# Designing a minibinder for a Pusillimonas ferredoxin

The target is ferredoxin from Pusillimonas.

Target sequence: MAFVVTESCIACKYTDCVSVCPMECFFEGPNFMVINPDECIDCSICVGQCPVGAIVEASEIAPDQAHFVQLNRDLSHDPRWKRITQAKPPLPEHEVWAAAKNKLHLLKQQIET

Starting binder sequence: RRALFRFFEEIFERFLNKASRKKEVDVEELRRLFEAFLEELRRNEGLSDEEMIAKFVAFLRDLPRRYIRQ

In silico complex, binder last:
């Protein structure tokens, strides 16, 4: 089972996990990141790097987060979402959103014009 | 230390399995490079677990640039 980026990442996008992925299988959108489950080798190295614990093994995902499994797969294949291999600063409002719940409505799939 | 090296061996085999499906790669050359990498880690007994993990990640990330893009 692959690892999955879950709700805690939304609007924070810490990216510490990106620099330790040996497969470089993270993809970024405007305020979220996802893992391509077909490239993931289940090494778990990224889990300890996320300050808000957003990354979990798919087999251990809480029921209220289960929709992130398919969301990670779908967005990792979205042509608007690009591979990210180097860590970046978190989003400016990350401290506001780090402990927030029910953030799915904030997810941006593309930059709005 | 021995548990960490077994972890690296497991992850390397998964890496090879993924890499060999995408492109024709010289699996035996990659294995030789990995064994040399492990031997270098063994000789450097002052490294922390975190330092060894970082070196292993860097080793794996560098392989596609050297041996898949040639």

Nothing here is measured in a lab: every structure and every outcome is a computed prediction.

## The Ile41 to Ile45 stretch and its neighbours

How would you rate R14M with I53Y for affinity, against the starting binder as parent? Negative, the prediction says, so neither edit is kept. In helix 1, binder Arg14 hydrogen-bonds to the backbone of target Ile41 and Asp42, whereas methionine only packs, against Ile41 and Cys43. In helix 3, Tyr53 keeps isoleucine's contact with target Ile45 and adds packing and a backbone hydrogen bond at Val20. Binder Val57 loses touch with Val20, so the ring may be disturbing its neighbours, though either edit could be responsible.

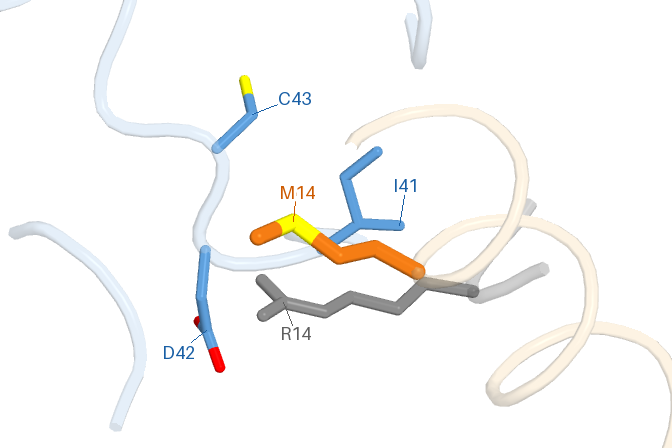
R14M beside target Ile41, Asp42 and Cys43, with the old side chain gray, the new one orange and the target's residues blue. In every panel, a dashed line is a polar contact in that particular model; the text counts only contacts that most of the models share.

How do F7L, I11W, F15Y and R61N together alter the interaction? Its predicted strength is about the same, and the parent stays. Binder Leu7 gives up phenylalanine's contacts with target Cys43 and Ile45, but Trp11 covers both, and Tyr15 still rests on target Met23. Asn61 loses arginine's salt bridge to target Glu24 and hydrogen-bonds to the backbone of Cys21 and Pro22 instead of Val18 and Thr85. The binder shifts position, and gains may offset losses.

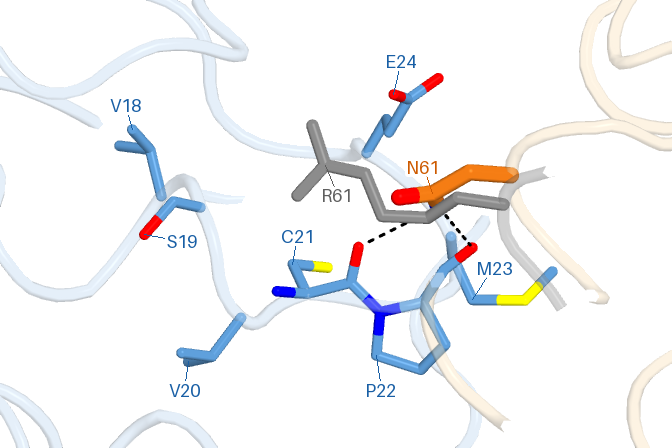
R61N beside target residues Val18 through Glu24.

What is the net effect on binding when the parent receives R14L and K18Y? No net effect is predicted, so both are set aside. Binder Leu14 packs against target Ile41 without arginine's hydrogen bonds. Tyr18 loses lysine's bond to the backbone of target Asp38, but retains Met23 and Ile41 and reaches Glu39. These hydrogen bonds appear dispensable here, perhaps because packing compensates.

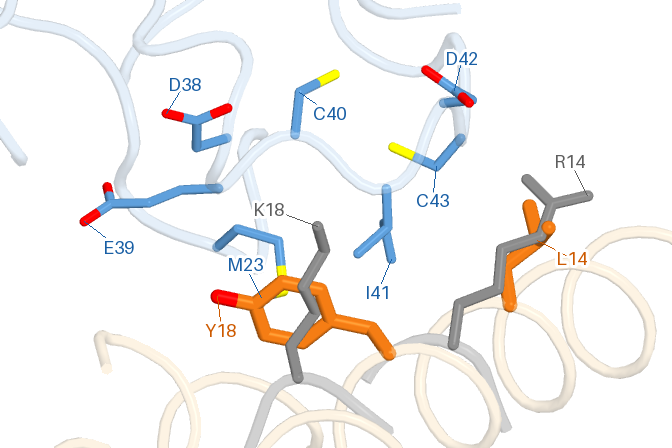
K18Y and R14L beside target Met23 and Asp38 through Cys43.

What's the binding outcome of F7I with V57Y? A large predicted reduction, and the parent stands. Binder Phe7 normally lies against target Cys43 and Ile45, and Val57 against target Val20. The variant has no reliable placement, so its contacts cannot be read. Since leucine was tolerated at position 7, suspicion leans toward a tyrosine too bulky for valine's place.

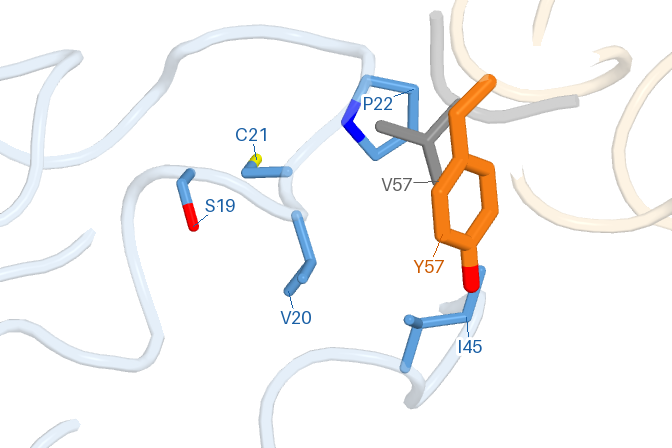
V57Y beside target Ser19 through Pro22 and Ile45.

Could you say whether R14T with L60P is favourable for binding? No, it is predicted to be highly unfavourable, and is dropped. The edits remove binder Arg14 from target Ile41 and Asp42, and binder Leu60 from target Pro22, leaving no dependable model of the complex. Proline lacks the backbone NH that a helix needs, so distortion of helix 3 is plausible, though the threonine may contribute.

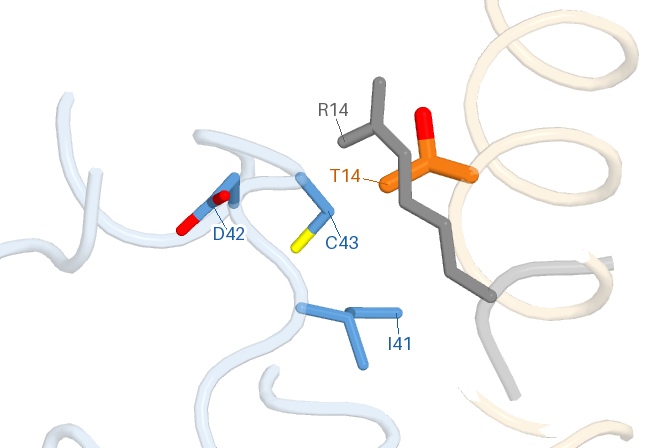
R14T beside target Ile41, Asp42 and Cys43.

## Around Val20 and Ile45

If we introduce E50W and A54M, should we expect the binder to improve? Yes, improvement is expected, and this design becomes the parent. Binder Glu50 and Ala54, both in helix 3, make no lasting contact with the target. Trp50 now packs against target Val20, Ile45 and Gln49, Met54 joins it on Val20, and binder Val57 gains Pro22. The pair probably helps by burying more hydrophobic surface.

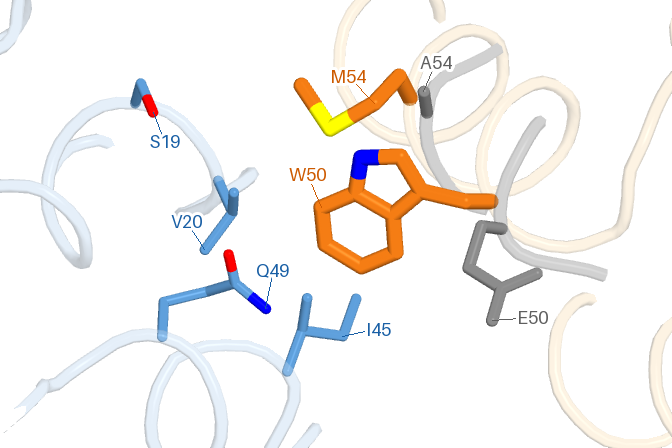
E50W and A54M beside target Ser19, Val20, Ile45 and Gln49.

How would you rate W50H, M54T, V57F and R61D together for affinity? Strongly negative by prediction, so the parent is retained. No trustworthy pose emerges. Smaller, more polar residues replace binder Trp50 and Met54 over target Val20, and a ring replaces compact Val57. Asp61 also puts a negative charge where arginine paired with target Glu24. Any of these could hurt.

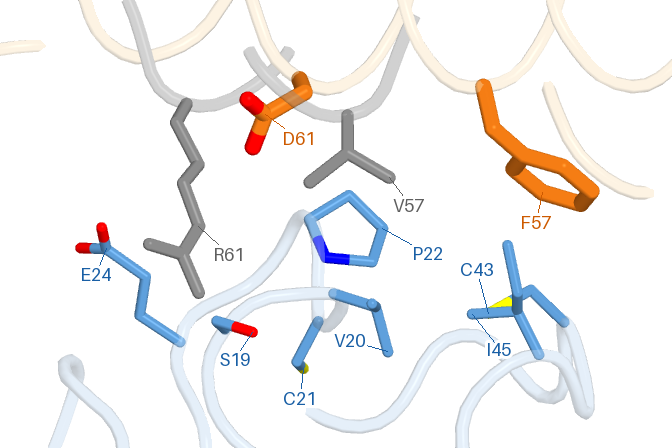
R61D and V57F beside target Ser19 through Pro22, Glu24, Cys43 and Ile45.

How does I11V with W50T alter the interaction? It is diminished in the model, and neither edit is carried forward. Binder Val11 still touches target Cys43 but falls short of Ile41. Thr50 keeps none of tryptophan's contacts with target Val20, Ile45 and Gln49, and binder Val57 slips off Pro22. Uncovering that patch seems the likelier cost.

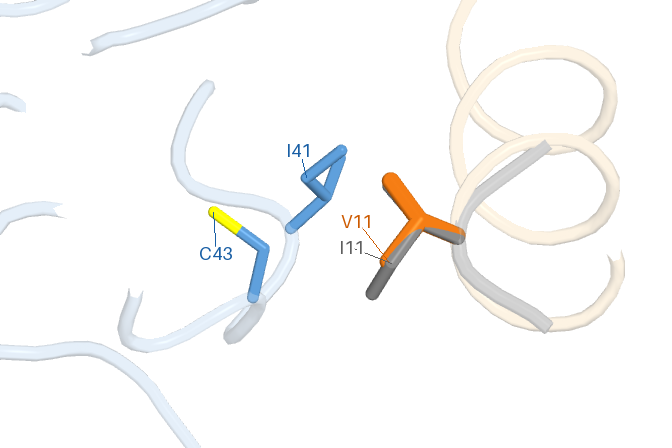
I11V beside target Ile41 and Cys43.

What is the net effect on binding of I11A with I53V? Essentially none is predicted, and the parent continues. Binder Ala11 loses target Cys43 and only grazes Ile41, while Val53 maintains the contact with target Ile45. Binder Arg14 and Lys18 add packing on target Asp42 and Cys40, respectively. That position 11 can shrink this far points to W50T as the main cause of the previous decline.

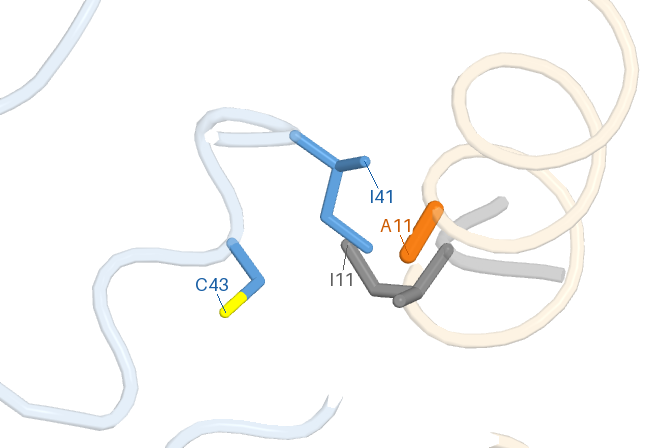
I11A beside target Ile41 and Cys43.

## Around Pro22, Met23 and Glu24

What's the binding outcome of F7R, F15L, V57L and R61A? A steep reduction is predicted, so all are discarded. The complex cannot be modelled with confidence. Binder position 7 brings a charge to a spot that faced target Cys43 and Ile45, position 15 loses its ring beside Met23, and position 57 grows beside Val20 and Pro22. Ala61 can supply neither arginine's side-chain hydrogen bonds nor its salt bridge to target Glu24. The effects cannot be separated.

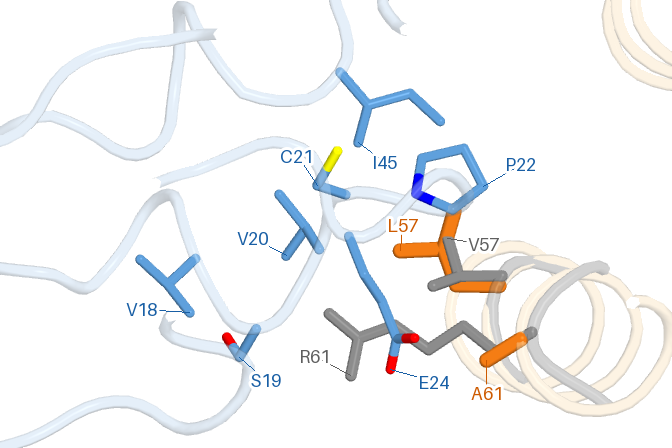
R61A and V57L, with the variant laid onto the parent's pose, beside target Val18 through Pro22, Glu24 and Ile45.

Is K22M with P64V a favourable change for binding? Yes, it is predicted to be favourable, and becomes the new parent. Binder position 22 makes no steady target contact either way. Val64, unlike the proline, packs against target Met23, and may also make helix 3 more regular. Binder Arg69 and Lys18 gain hydrogen bonds to the backbone of target Met23 and Cys40, respectively, although Arg14 loses its bond to Ile41. The contacts suggest P64V matters more, but it is not tested alone.

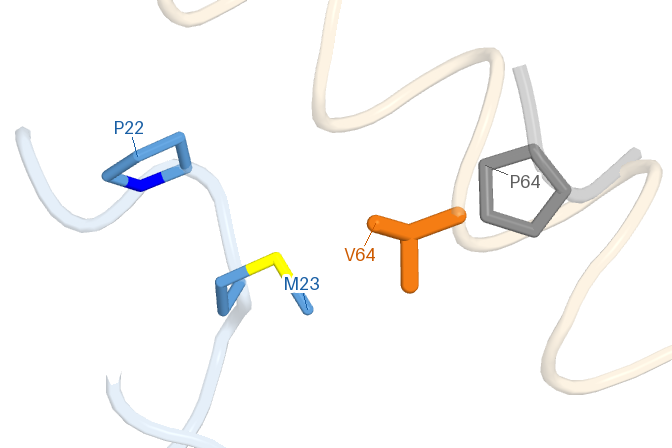
P64V beside target Pro22 and Met23.

If we introduce F8L, S20T, I53M and R65H, should we expect the binder to improve? Yes, expect an improvement, and all four pass into the parent. Binder positions 8 and 20 have no consistent target contact before or after, and Met53 lies on target Ile45 as isoleucine did. His65, in helix 3, trades arginine's salt bridge with target Glu24 for a hydrogen bond and packing against the same residue. A shorter side chain may fit better there, but the contacts do not clearly explain the gain.

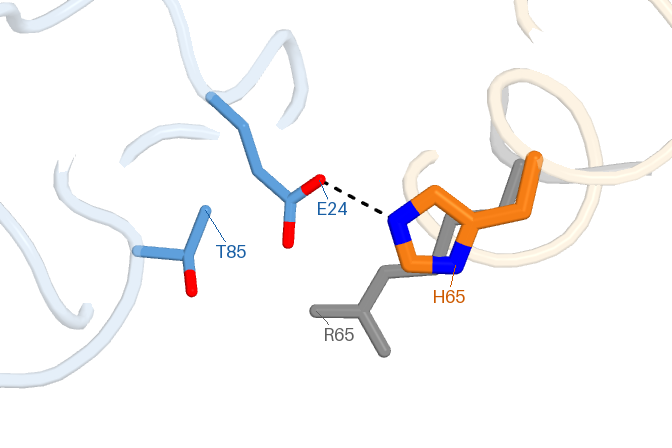
R65H beside target Glu24 and Thr85.

How would you rate L60I with R69F for affinity? Negative, most likely, so the parent is unchanged. Binder Ile60 keeps leucine's contact with target Pro22. Phe69, in the loop after helix 3, still packs against target Arg83 and removes a meeting of like charges. However, it forfeits arginine's salt bridge to target Glu39 and hydrogen bond to the Met23 backbone, which probably outweighs that relief.

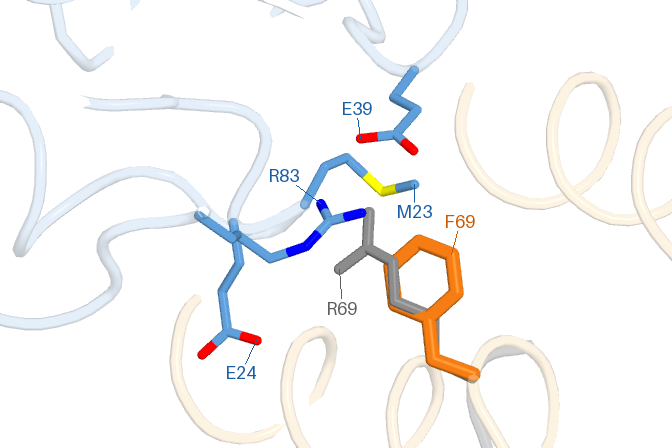
R69F beside target Met23, Glu24, Glu39 and Arg83.

## Across both contact helices

How do R14D, F15K, R61L and V64W alter the interaction? It is greatly diminished in the prediction, and none is adopted. With no credible pose, only the parent's contacts offer clues. Binder Asp14 would bring negative charge near target Asp42, while Lys15 and bulky Trp64 replace hydrophobic side chains that fit against Met23. Leu61 cannot reproduce arginine's polar bonds to target Glu24 and the nearby backbone.

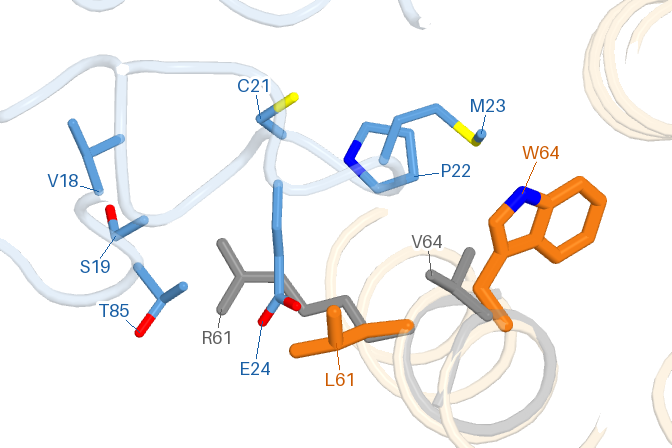
R61L and V64W, with the variant laid onto the parent's pose, beside target Val18, Ser19, Cys21 through Glu24 and Thr85.

What is the net effect on binding of K18N with V57L? A large net loss is predicted, and the parent remains. Binder Asn18 keeps the hydrogen bond to the backbone of target Asp38 and the contact with Ile41, but loses lysine's bond to Cys40 and packing on Asp38 and Glu39. Leu57 adds target Ile45 to valine's contacts, yet binder Trp50 comes away from Val20 and Gln49. Shortening position 18, crowding at position 57, or both could explain the loss.

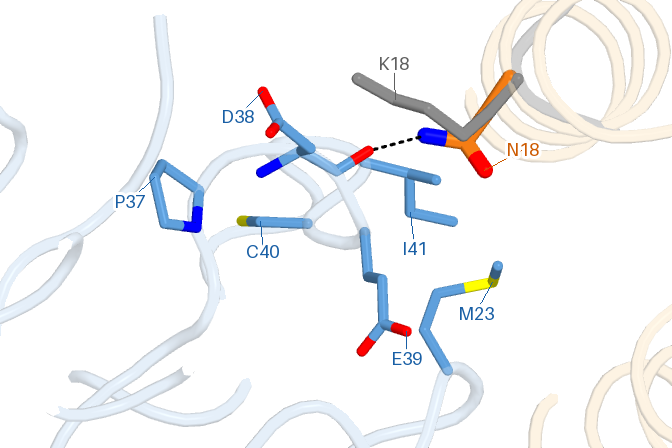
K18N beside target Met23 and Pro37 through Ile41.

What's the binding outcome of M53F with R61Q? A predicted reduction, so neither is kept. Binder Phe53 still meets target Ile45, but Trp50 loses Gln49 and Val57 loses Pro22. Gln61 hydrogen-bonds to the backbone of target Ser19 and Cys21, giving up arginine's bonds to Val18 and Thr85 and its salt bridge to Glu24. Asparagine was tolerated here in a shifted pose, so the missing charge may not be the whole cause, and the ring at 53 may share the blame.

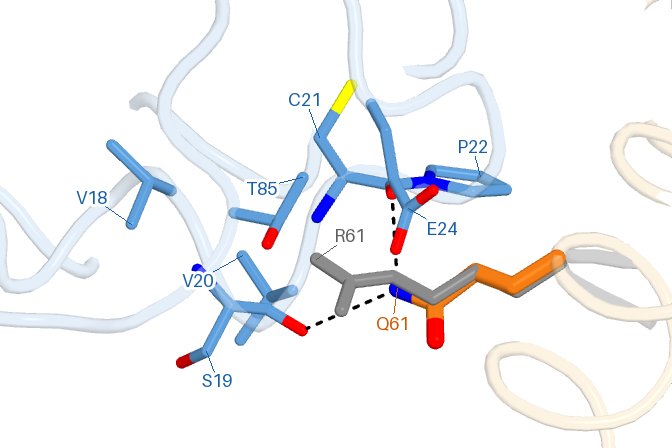
R61Q beside target Val18 through Pro22, Glu24 and Thr85.

Would R2A with M53I be favourable for binding? It is predicted to be neutral, and the parent is left as it is. Binder position 2 has no stable target contact in either form, and Ile53 packs on target Ile45 just as methionine does. This reversal suggests that I53M contributed little to the earlier gain.

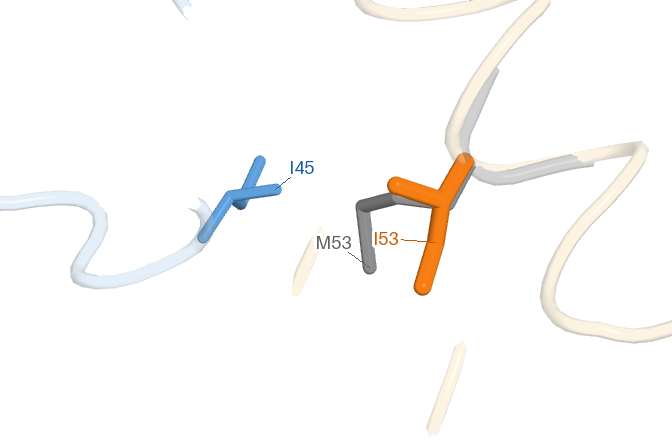
M53I beside target Ile45.

## The whole interface

The best design carries F8L, S20T, K22M, E50W, I53M, A54M, P64V and R65H. It is predicted to bind far better than the starting binder, with a confidently modelled interface.

Final binder sequence: RRALFRFLEEIFERFLNKATRMKEVDVEELRRLFEAFLEELRRNEGLSDWEMMMKFVAFLRDLVHRYIRQ

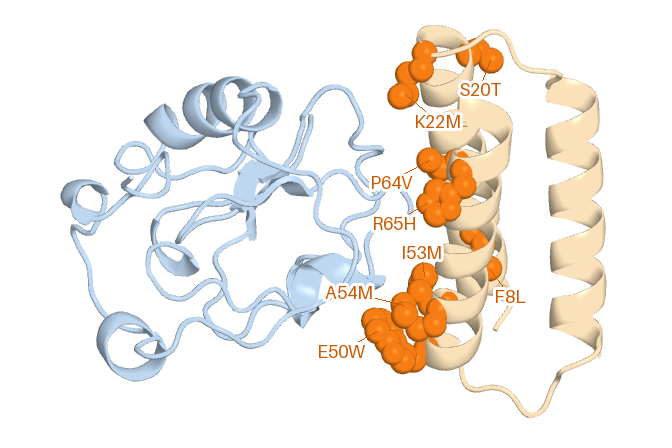
The final complex, with the target pale blue, the binder pale orange and side chains that differ from the start shown as orange spheres.

The predictions favor hydrophobic coverage of target Val20, Pro22, Met23 and Ile45, largely from binder helix 3. That means large side chains at 50 and 54 (Trp and Met), an aliphatic one at 53 (Val, Ile or Met), leucine at 60, and compact valines at 57 and 64. Helix 1 adds Phe7 on target Ile45 and Phe15 on Met23, while position 11 accepts a range of sizes.

Around this patch, the predictions favor side chains that bond to acidic residues and exposed backbone. Binder Arg61 and His65 engage target Glu24, Arg69 pairs with Glu39, and the long Arg14 and Lys18 reach the backbone between Asp38 and Asp42, although leucine and tyrosine together can stand in for those two.

Because the edits come in groups, the cautions are inferences. The predictions argue against enlarging binder Val57, shrinking Trp50, placing aromatic rings at 53, putting proline within helix 3, stripping the charge from 69, and setting acidic side chains at 14 or 61 against this acidic surface.